# Reading a nanobody's interface with a DUF222 protein, swap by swap

The target was a DUF222 domain-containing protein from Micrococcaceae, possibly a single domain of it. Its site was a largely helical surface near the C-terminal end of the sequence, and the binder was a 119-residue nanobody (VHH).

Target sequence: MRTTRQHLIVAQTVNAISKGQPGVPYVTALSDGWLLSAPTGSKRICHTVEEVWAAVISVFTDPSLLSRLLKHQQAYADDPDNEGLPARTAQVGSGLTARAAV

Starting nanobody: QLQLVETGGGLVKPGGSLRLSCVVSGFTSSRYIMAWVRQAPGKELEWVSSINGSGRYTYYEDSVKGRFTISTDNAKNTLYLQMSSLKPEDTAVYYCARIEISEILRIYWGQGTQVTVSS

Modelled complex:
Amino acid sequence: MRTTRQHLIVAQTVNAISKGQPGVPYVTALSDGWLLSAPTGSKRICHTVEEVWAAVISVFTDPSLLSRLLKHQQAYADDPDNEGLPARTAQVGSGLTARAAV
Amino acid sequence: QLQLVETGGGLVKPGGSLRLSCVVSGFTSSRYIMAWVRQAPGKELEWVSSINGSGRYTYYEDSVKGRFTISTDNAKNTLYLQMSSLKPEDTAVYYCARIEISEILRIYWGQGTQVTVSS
Repeated sequence: MRTTRQHLIVAQTVNAISKGQPGVPYVTALSDGWLLSAPTGSKRICHTVEEVWAAVISVFTDPSLLSRLLKHQQAYADDPDNEGLPARTAQVGSGLTARAAV
Repeated sequence: QLQLVETGGGLVKPGGSLRLSCVVSGFTSSRYIMAWVRQAPGKELEWVSSINGSGRYTYYEDSVKGRFTISTDNAKNTLYLQMSSLKPEDTAVYYCARIEISEILRIYWGQGTQVTVSS
């Protein structure tokens, strides 16, 4: 079970890594998960970090977009300023993105 | 330049175990993900498992979770897949894949090793 502070850190990490891509939902922390708000106005609630990443990854619809996302996830995870939960969040994303790229 | 060579496949009875190895050679990169991907006869490629370069973050397809273990020995440049409780549906060619992360994403594939689970 994650705390509200942990949900905030996950949201901040996902938003930081995925920003700048058209169509990417904005992730807002909730007490029991995350709200994902797409630029189209659609909203979705996620309860796991994996669900959050799956929704974000679905926007990166071709191999070059997936490549850029994976690069950003790994760079974020390798930054010593992001050690701990931010790096773990990015690494979960990179595993899922690599799966999608295969 | 970069080579991936899979070994350890073979014929095994249901419930048995195998350990696959993938020896990696060539230029070194610090940013990569290693994966096992399999293809059953007449089927599409199926992602099985992946592990990041540090060896600390692993992912498994649901159907193999709890039965397969991915790991690395970076001193030997070798990726492993320990397979246990094997089932006939695990029969496939198993490929080692290396996803190199640089200015572009490049995926390198081995030649594959056959795993056959049959009574």

All structures and binding changes here were predicted by computation, not observed in experiments. Residues are numbered sequentially along each chain, not by an antibody scheme. Each variant was built on the best design so far, called the reference, and compared with it.

## 1. Y57R and L105Y

Our calculations indicated that Y57R with L105Y disfavored complex formation. In the starting nanobody, Tyr57 in CDR2 lay against the target's Arg88 and Gln91, and Leu105 in CDR3 against its Ser67. The variant could not be placed reliably on the target, so charge repulsion near Arg88 and crowding near Ser67 remained only possible explanations. Neither swap was kept.

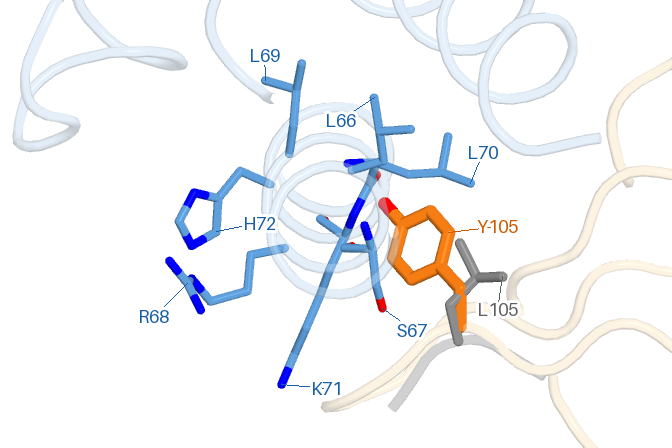
L105Y, overlaid on the reference's pose near target Ser67, Leu70 and Lys71, with the old side chain gray, the new one orange and target residues blue. Here and below, any dashes link polar atoms that lie close in one sampled model; the text goes by what most predictions agree on, which may be fewer bonds.

## 2. I101V and S102Q

Modeled here were two CDR3 swaps, I101V and S102Q, which appeared to leave binding about the same. Ile101 had touched the target's Leu70, Lys71 and Gln74, and the shorter valine gave up Gln74. Gln102 found no steady partner, while the binder's Ile99 gained contact with target Val102. Small losses and gains may have cancelled, and the reference stayed.

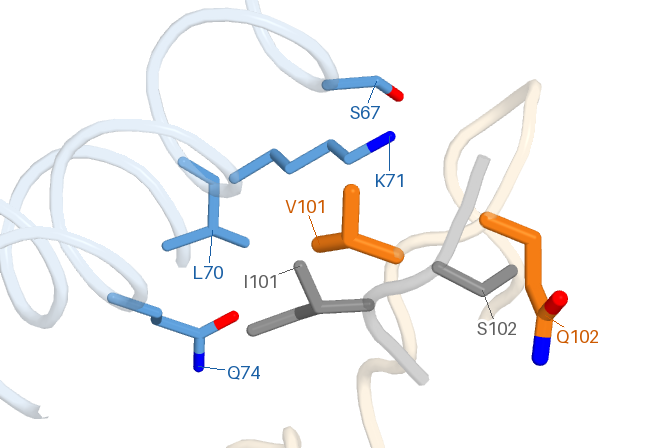
I101V and S102Q beside target Ser67, Leu70, Lys71 and Gln74.

## 3. N52I

The N52I swap in CDR2 was predicted to be roughly neutral for affinity. Asn52 had only grazed the target's Gln91, whereas isoleucine rested against its Ser94. A hydrophobic side chain probably gained little from meeting a small polar one, and the swap was not carried forward.

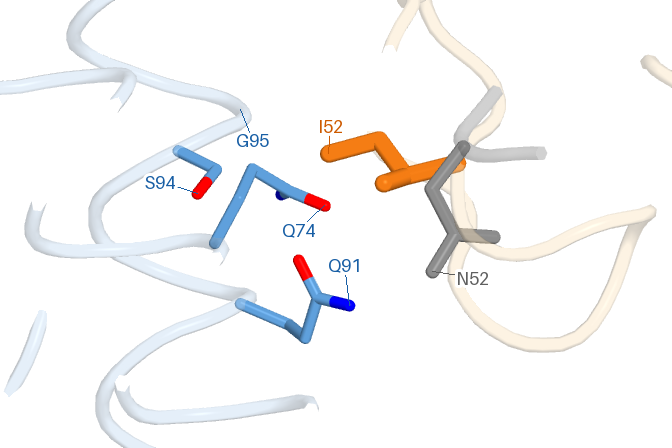
N52I near target Gln91, Ser94 and Gly95.

## 4. Y59E

Between the reference and the Y59E variant, neither was clearly the better predicted binder. Tyr59 in CDR2 had sat against the target's Gly95. Glutamate merely brushed Gln91, Val92 and Gly95 on that helix, and the binder's Ile33 lost contact with target Ser94. Tyrosine was retained, though it seemed to contribute little overall.

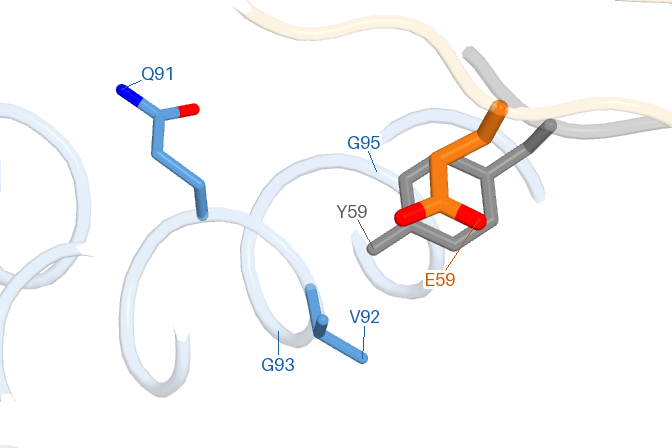
Y59E facing target Gln91, Val92 and Gly95.

## 5. S102Q

Our calculations indicated that S102Q alone was about neutral toward complex formation. Ser102 in CDR3 had scarcely reached the target's Lys71, and Gln102 made a backbone hydrogen bond to target Ser67. Such a bond often just replaces one to water, which may explain the lack of benefit. The starting design remained the reference.

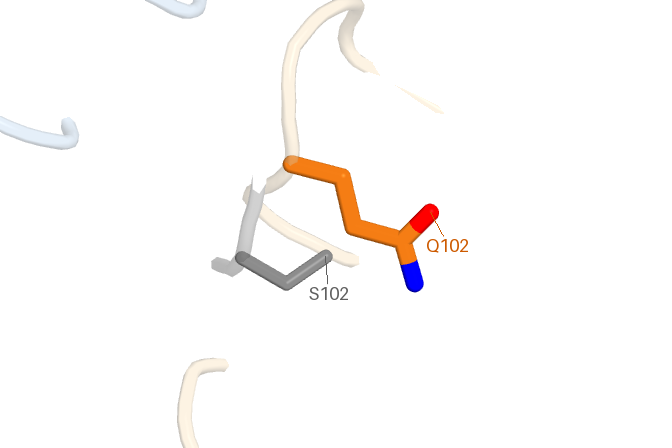
S102Q, with no target residue near enough to be drawn.

## 6. Y59F

When Y59F was modeled, it appeared to enhance binding. Without tyrosine's hydroxyl, the CDR2 ring extended its contact from the target's Gly95 to Gln91 and Val92 as well, although the binder's Ile33 lost target Ser94. Glycine leaves a flat patch on a helix, which a wholly nonpolar ring may have covered more comfortably. This variant became the reference.

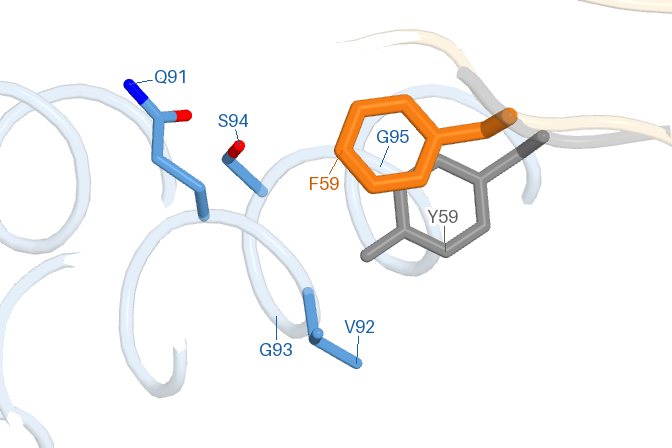
Y59F against target Gln91, Val92 and Gly95.

## 7. I99L

The I99L swap in CDR3 was predicted to enhance affinity greatly. Ile99 had touched the target's Ala98 and Val102, and leucine kept only Ala98. The gains lay further along the loop: Ser102 formed a backbone hydrogen bond to target Lys71, Ile104 met target Pro63, and the backbone of Leu105 hydrogen-bonded to that of Pro63.

Moving the side chain's branch away from the backbone may have let CDR3 settle better. That apparently outweighed the loss of the binder's Arg31 salt bridge to target Asp78, and of contacts from Ile33 to target Leu70 and Phe59 to target Val92. The reference now carried Y59F and I99L.

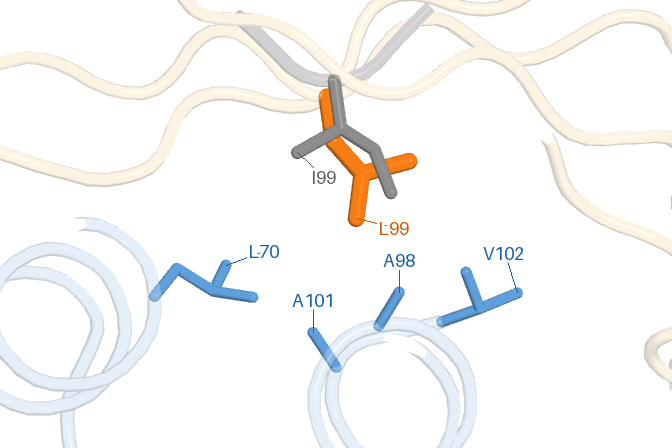
I99L among target Leu70, Ala98, Ala101 and Val102.

## 8. Y57N and L99I

Of the reference and the variant with Y57N and L99I, the reference was by far the better predicted binder. Asn57 kept tyrosine's contact with the target's Gln91. Ile99 regained target Val102, but the binder's Leu105 lost target Leu70. Undoing the previous swap probably accounted for much of the drop, although the share of Y57N was not isolated.

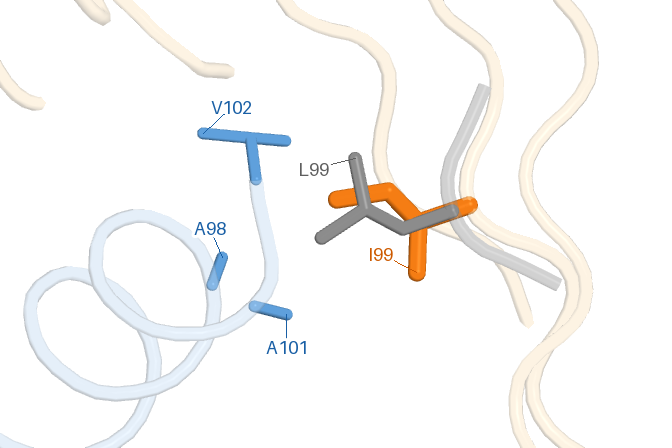
L99I beside target Ala98, Ala101 and Val102.

## 9. I33R and I101V

Our calculations indicated that I33R with I101V strongly disfavored complex formation. Ile33 in CDR1 had rested on the target's Ala98, and Ile101 on its Leu70 and Lys71. No dependable arrangement emerged for the variant. Since I101V had been tolerated in variant 2, albeit in another background, the likelier cause was a long, charged arginine facing a nonpolar patch. Both swaps were dropped.

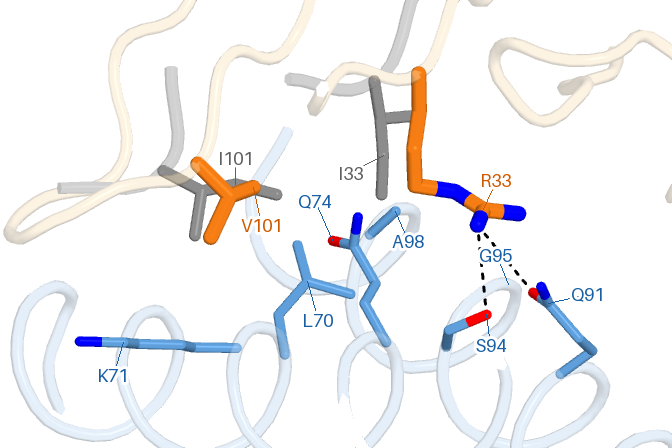
I33R and I101V with target Leu70, Lys71 and Ala98.

## 10. L99F

The swap modeled in this case was L99F, and it appeared to impair binding. Phenylalanine kept leucine's contact with the target's Ala98 and added Val102, while the binder's Trp47 and Phe59 gained target Val102 and Val92, respectively. These added contacts did not explain the decline, though the ring may have been too bulky for the base of CDR3. Leucine stayed.

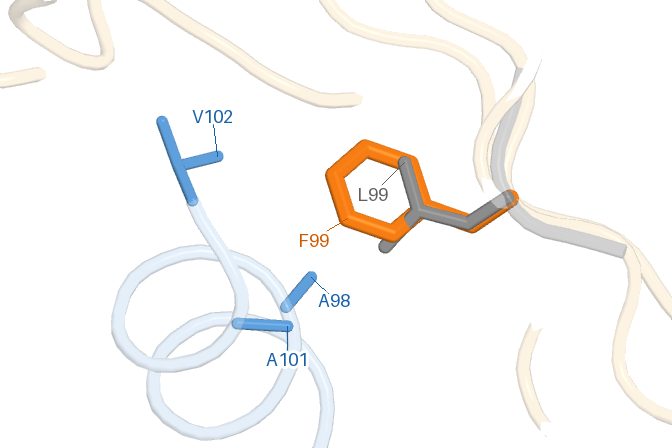
L99F near target Ala98, Ala101 and Val102.

## 11. L99V

The L99V swap sharply reduced predicted affinity. Valine lost the target's Ala98 and only skimmed its Leu70 and Val102. The CDR3 interactions with target Pro63 and Lys71 that had arrived in variant 7 also disappeared. Valine branches next to the backbone as isoleucine does, supporting the idea that the loop depended on leucine's shape as well as its hydrophobicity. The reference was unchanged.

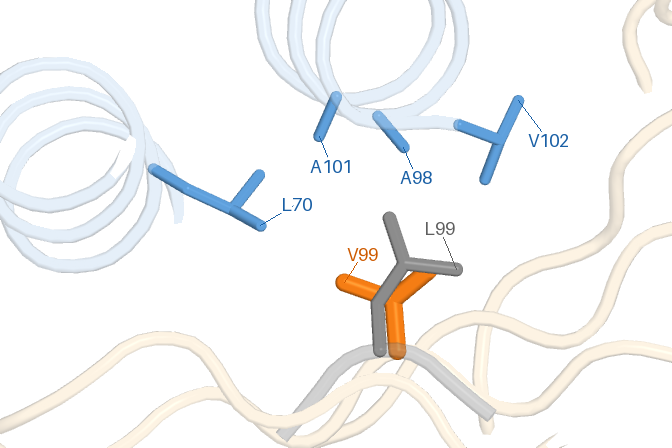
L99V with target Leu70, Ala98 and Val102.

## 12. I33H

Between the reference and the I33H variant, the computed binding of the reference was much stronger. Histidine still touched the target's Ala98, and framework Glu61 gained a salt bridge to target Arg99. However, in CDR3, Ser102 lost its backbone hydrogen bond to target Lys71 and Leu105 lost target Leu70. A polar ring in CDR1 may have unsettled the neighboring loop, and Ile33 was kept.

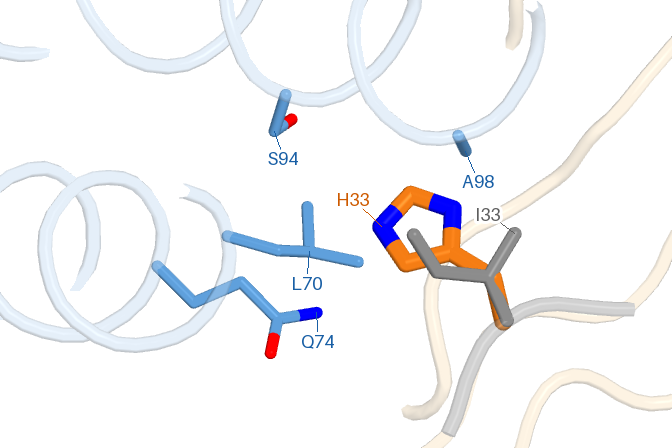
I33H near target Leu70, Ser94 and Ala98.

## 13. I104F

Our calculations indicated that I104F disfavored complex formation. Ile104 in CDR3 had leaned on the target's Pro63, and phenylalanine reached both Pro63 and Ser64. The contacts gave no clear reason for the result, but a rigid ring may have fitted this end of the helix less well than a compact aliphatic group. The swap was set aside.

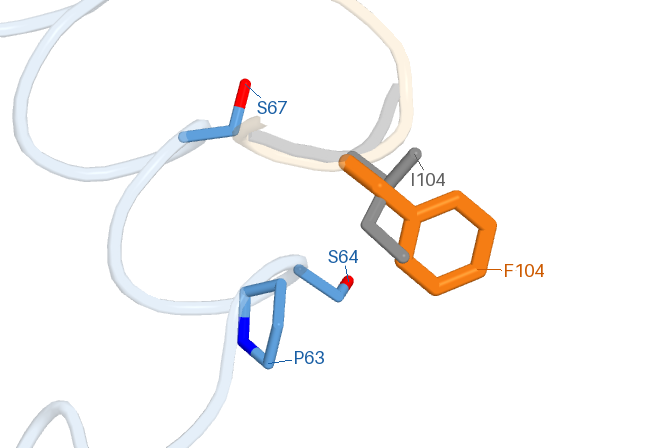
I104F beside target Pro63, Ser64 and Ser67.

## 14. Y57L and I104S

Modeled together, Y57L and I104S appeared to impair binding severely. Leu57 preserved the contact with the target's Gln91, whereas Ser104 traded isoleucine's packing against target Pro63 for glancing contact with Pro63, Ser64 and Ser67. Losing nonpolar cover over the proline was a plausible cause, but losing the aromatic ring in CDR2 could also have mattered. Neither swap went forward.

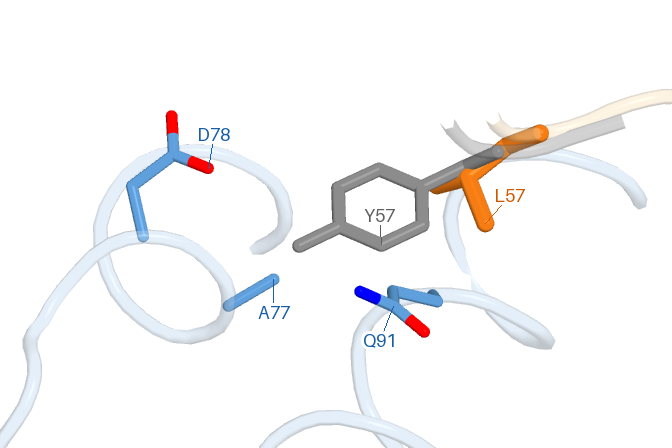
Y57L near target Ala77, Asp78 and Gln91.

## 15. I101Q

The I101Q swap was predicted to reduce affinity greatly. Glutamine kept the target's Leu70 and hydrogen-bonded to its Gln74, but no longer lay against Lys71. The binder's Ser102 also lost its bond to that lysine, and Ile104 and Leu105 lost their packing against target Pro63. New polar contacts, including a restored salt bridge from Arg31 to target Asp78, apparently could not make up for a loosened CDR3. Ile101 remained.

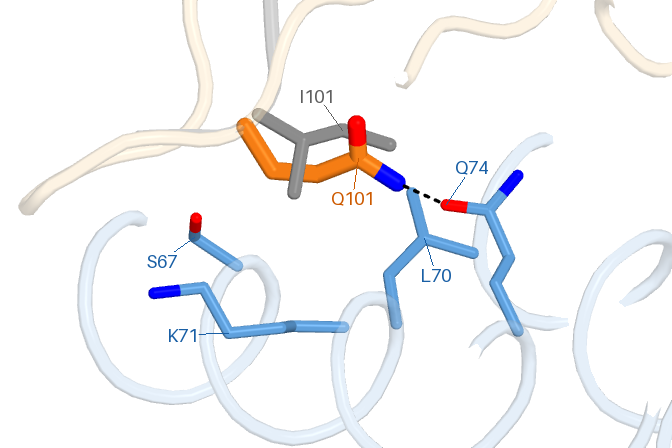
I101Q facing target Leu70, Lys71 and Gln74.

## 16. R31N and S102G

Of the reference and the variant with R31N and S102G, the better predicted binder was the variant. Arg31 in CDR1 had lain against the target's Lys71, whereas Asn31 hydrogen-bonded to its Gln74. Gly102 kept serine's backbone hydrogen bonds to target Ser67 and Lys71, and the binder's Trp47 and Ile107 gained target Val102. Removing a positive charge beside a lysine may have helped, as may glycine's backbone freedom, but neither swap was tested alone. Both were kept.

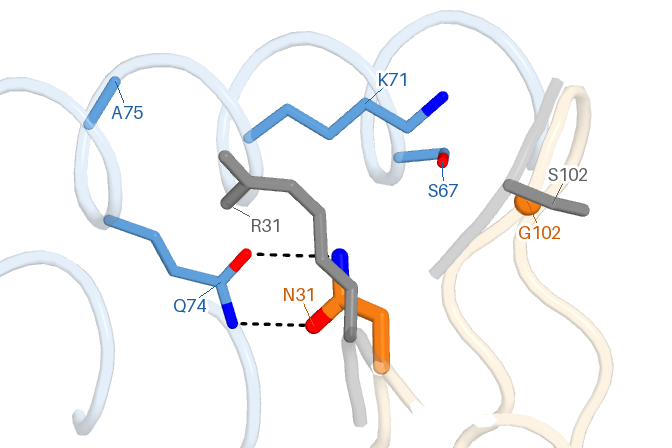
R31N and S102G with target Ser67, Lys71 and Gln74.

## What this target wants from a binder

The best design overall was variant 16, which carried R31N, Y59F, I99L and S102G and was predicted to bind far better than the start.

Final nanobody: QLQLVETGGGLVKPGGSLRLSCVVSGFTSSNYIMAWVRQAPGKELEWVSSINGSGRYTFYEDSVKGRFTISTDNAKNTLYLQMSSLKPEDTAVYYCARLEIGEILRIYWGQGTQVTVSS

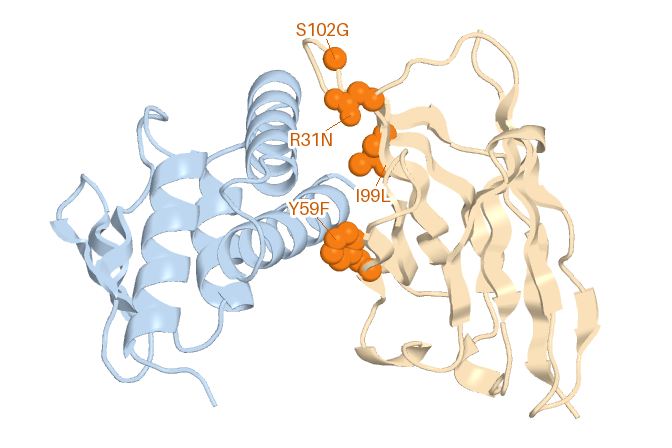
The final complex, with the target pale blue, the binder pale orange and the side chains that differ from the start as orange spheres.

The predictions favored an aliphatic CDR3 seated closely on the target's helices. Leu99 met target Ala98 and Val102, Ile101 covered target Leu70 and Lys71, and Ile104 and Leu105 gathered around target Pro63. Backbone hydrogen bonds at binder positions 102 and 105 accompanied this packing, and glycine sufficed at 102.

Around that loop, they favored nonpolar Ile33 against target Leu70 and Ala98, and phenylalanine at binder position 59 over target Gly95. Neutral Asn31 was favored in combination with Gly102. Tyr57 stayed on target Gln91, though it was never varied alone, while the binder's Val37, Trp47, Ile107 and Trp109 surrounded target Val102.

In the binder, the predictions argued against β-branched or aromatic residues at 99, histidine and probably arginine at 33, glutamine at 101, and phenylalanine and possibly serine at 104. An added contact was a poor guide by itself, and each side chain was better judged by how it left the whole of CDR3 sitting on the target.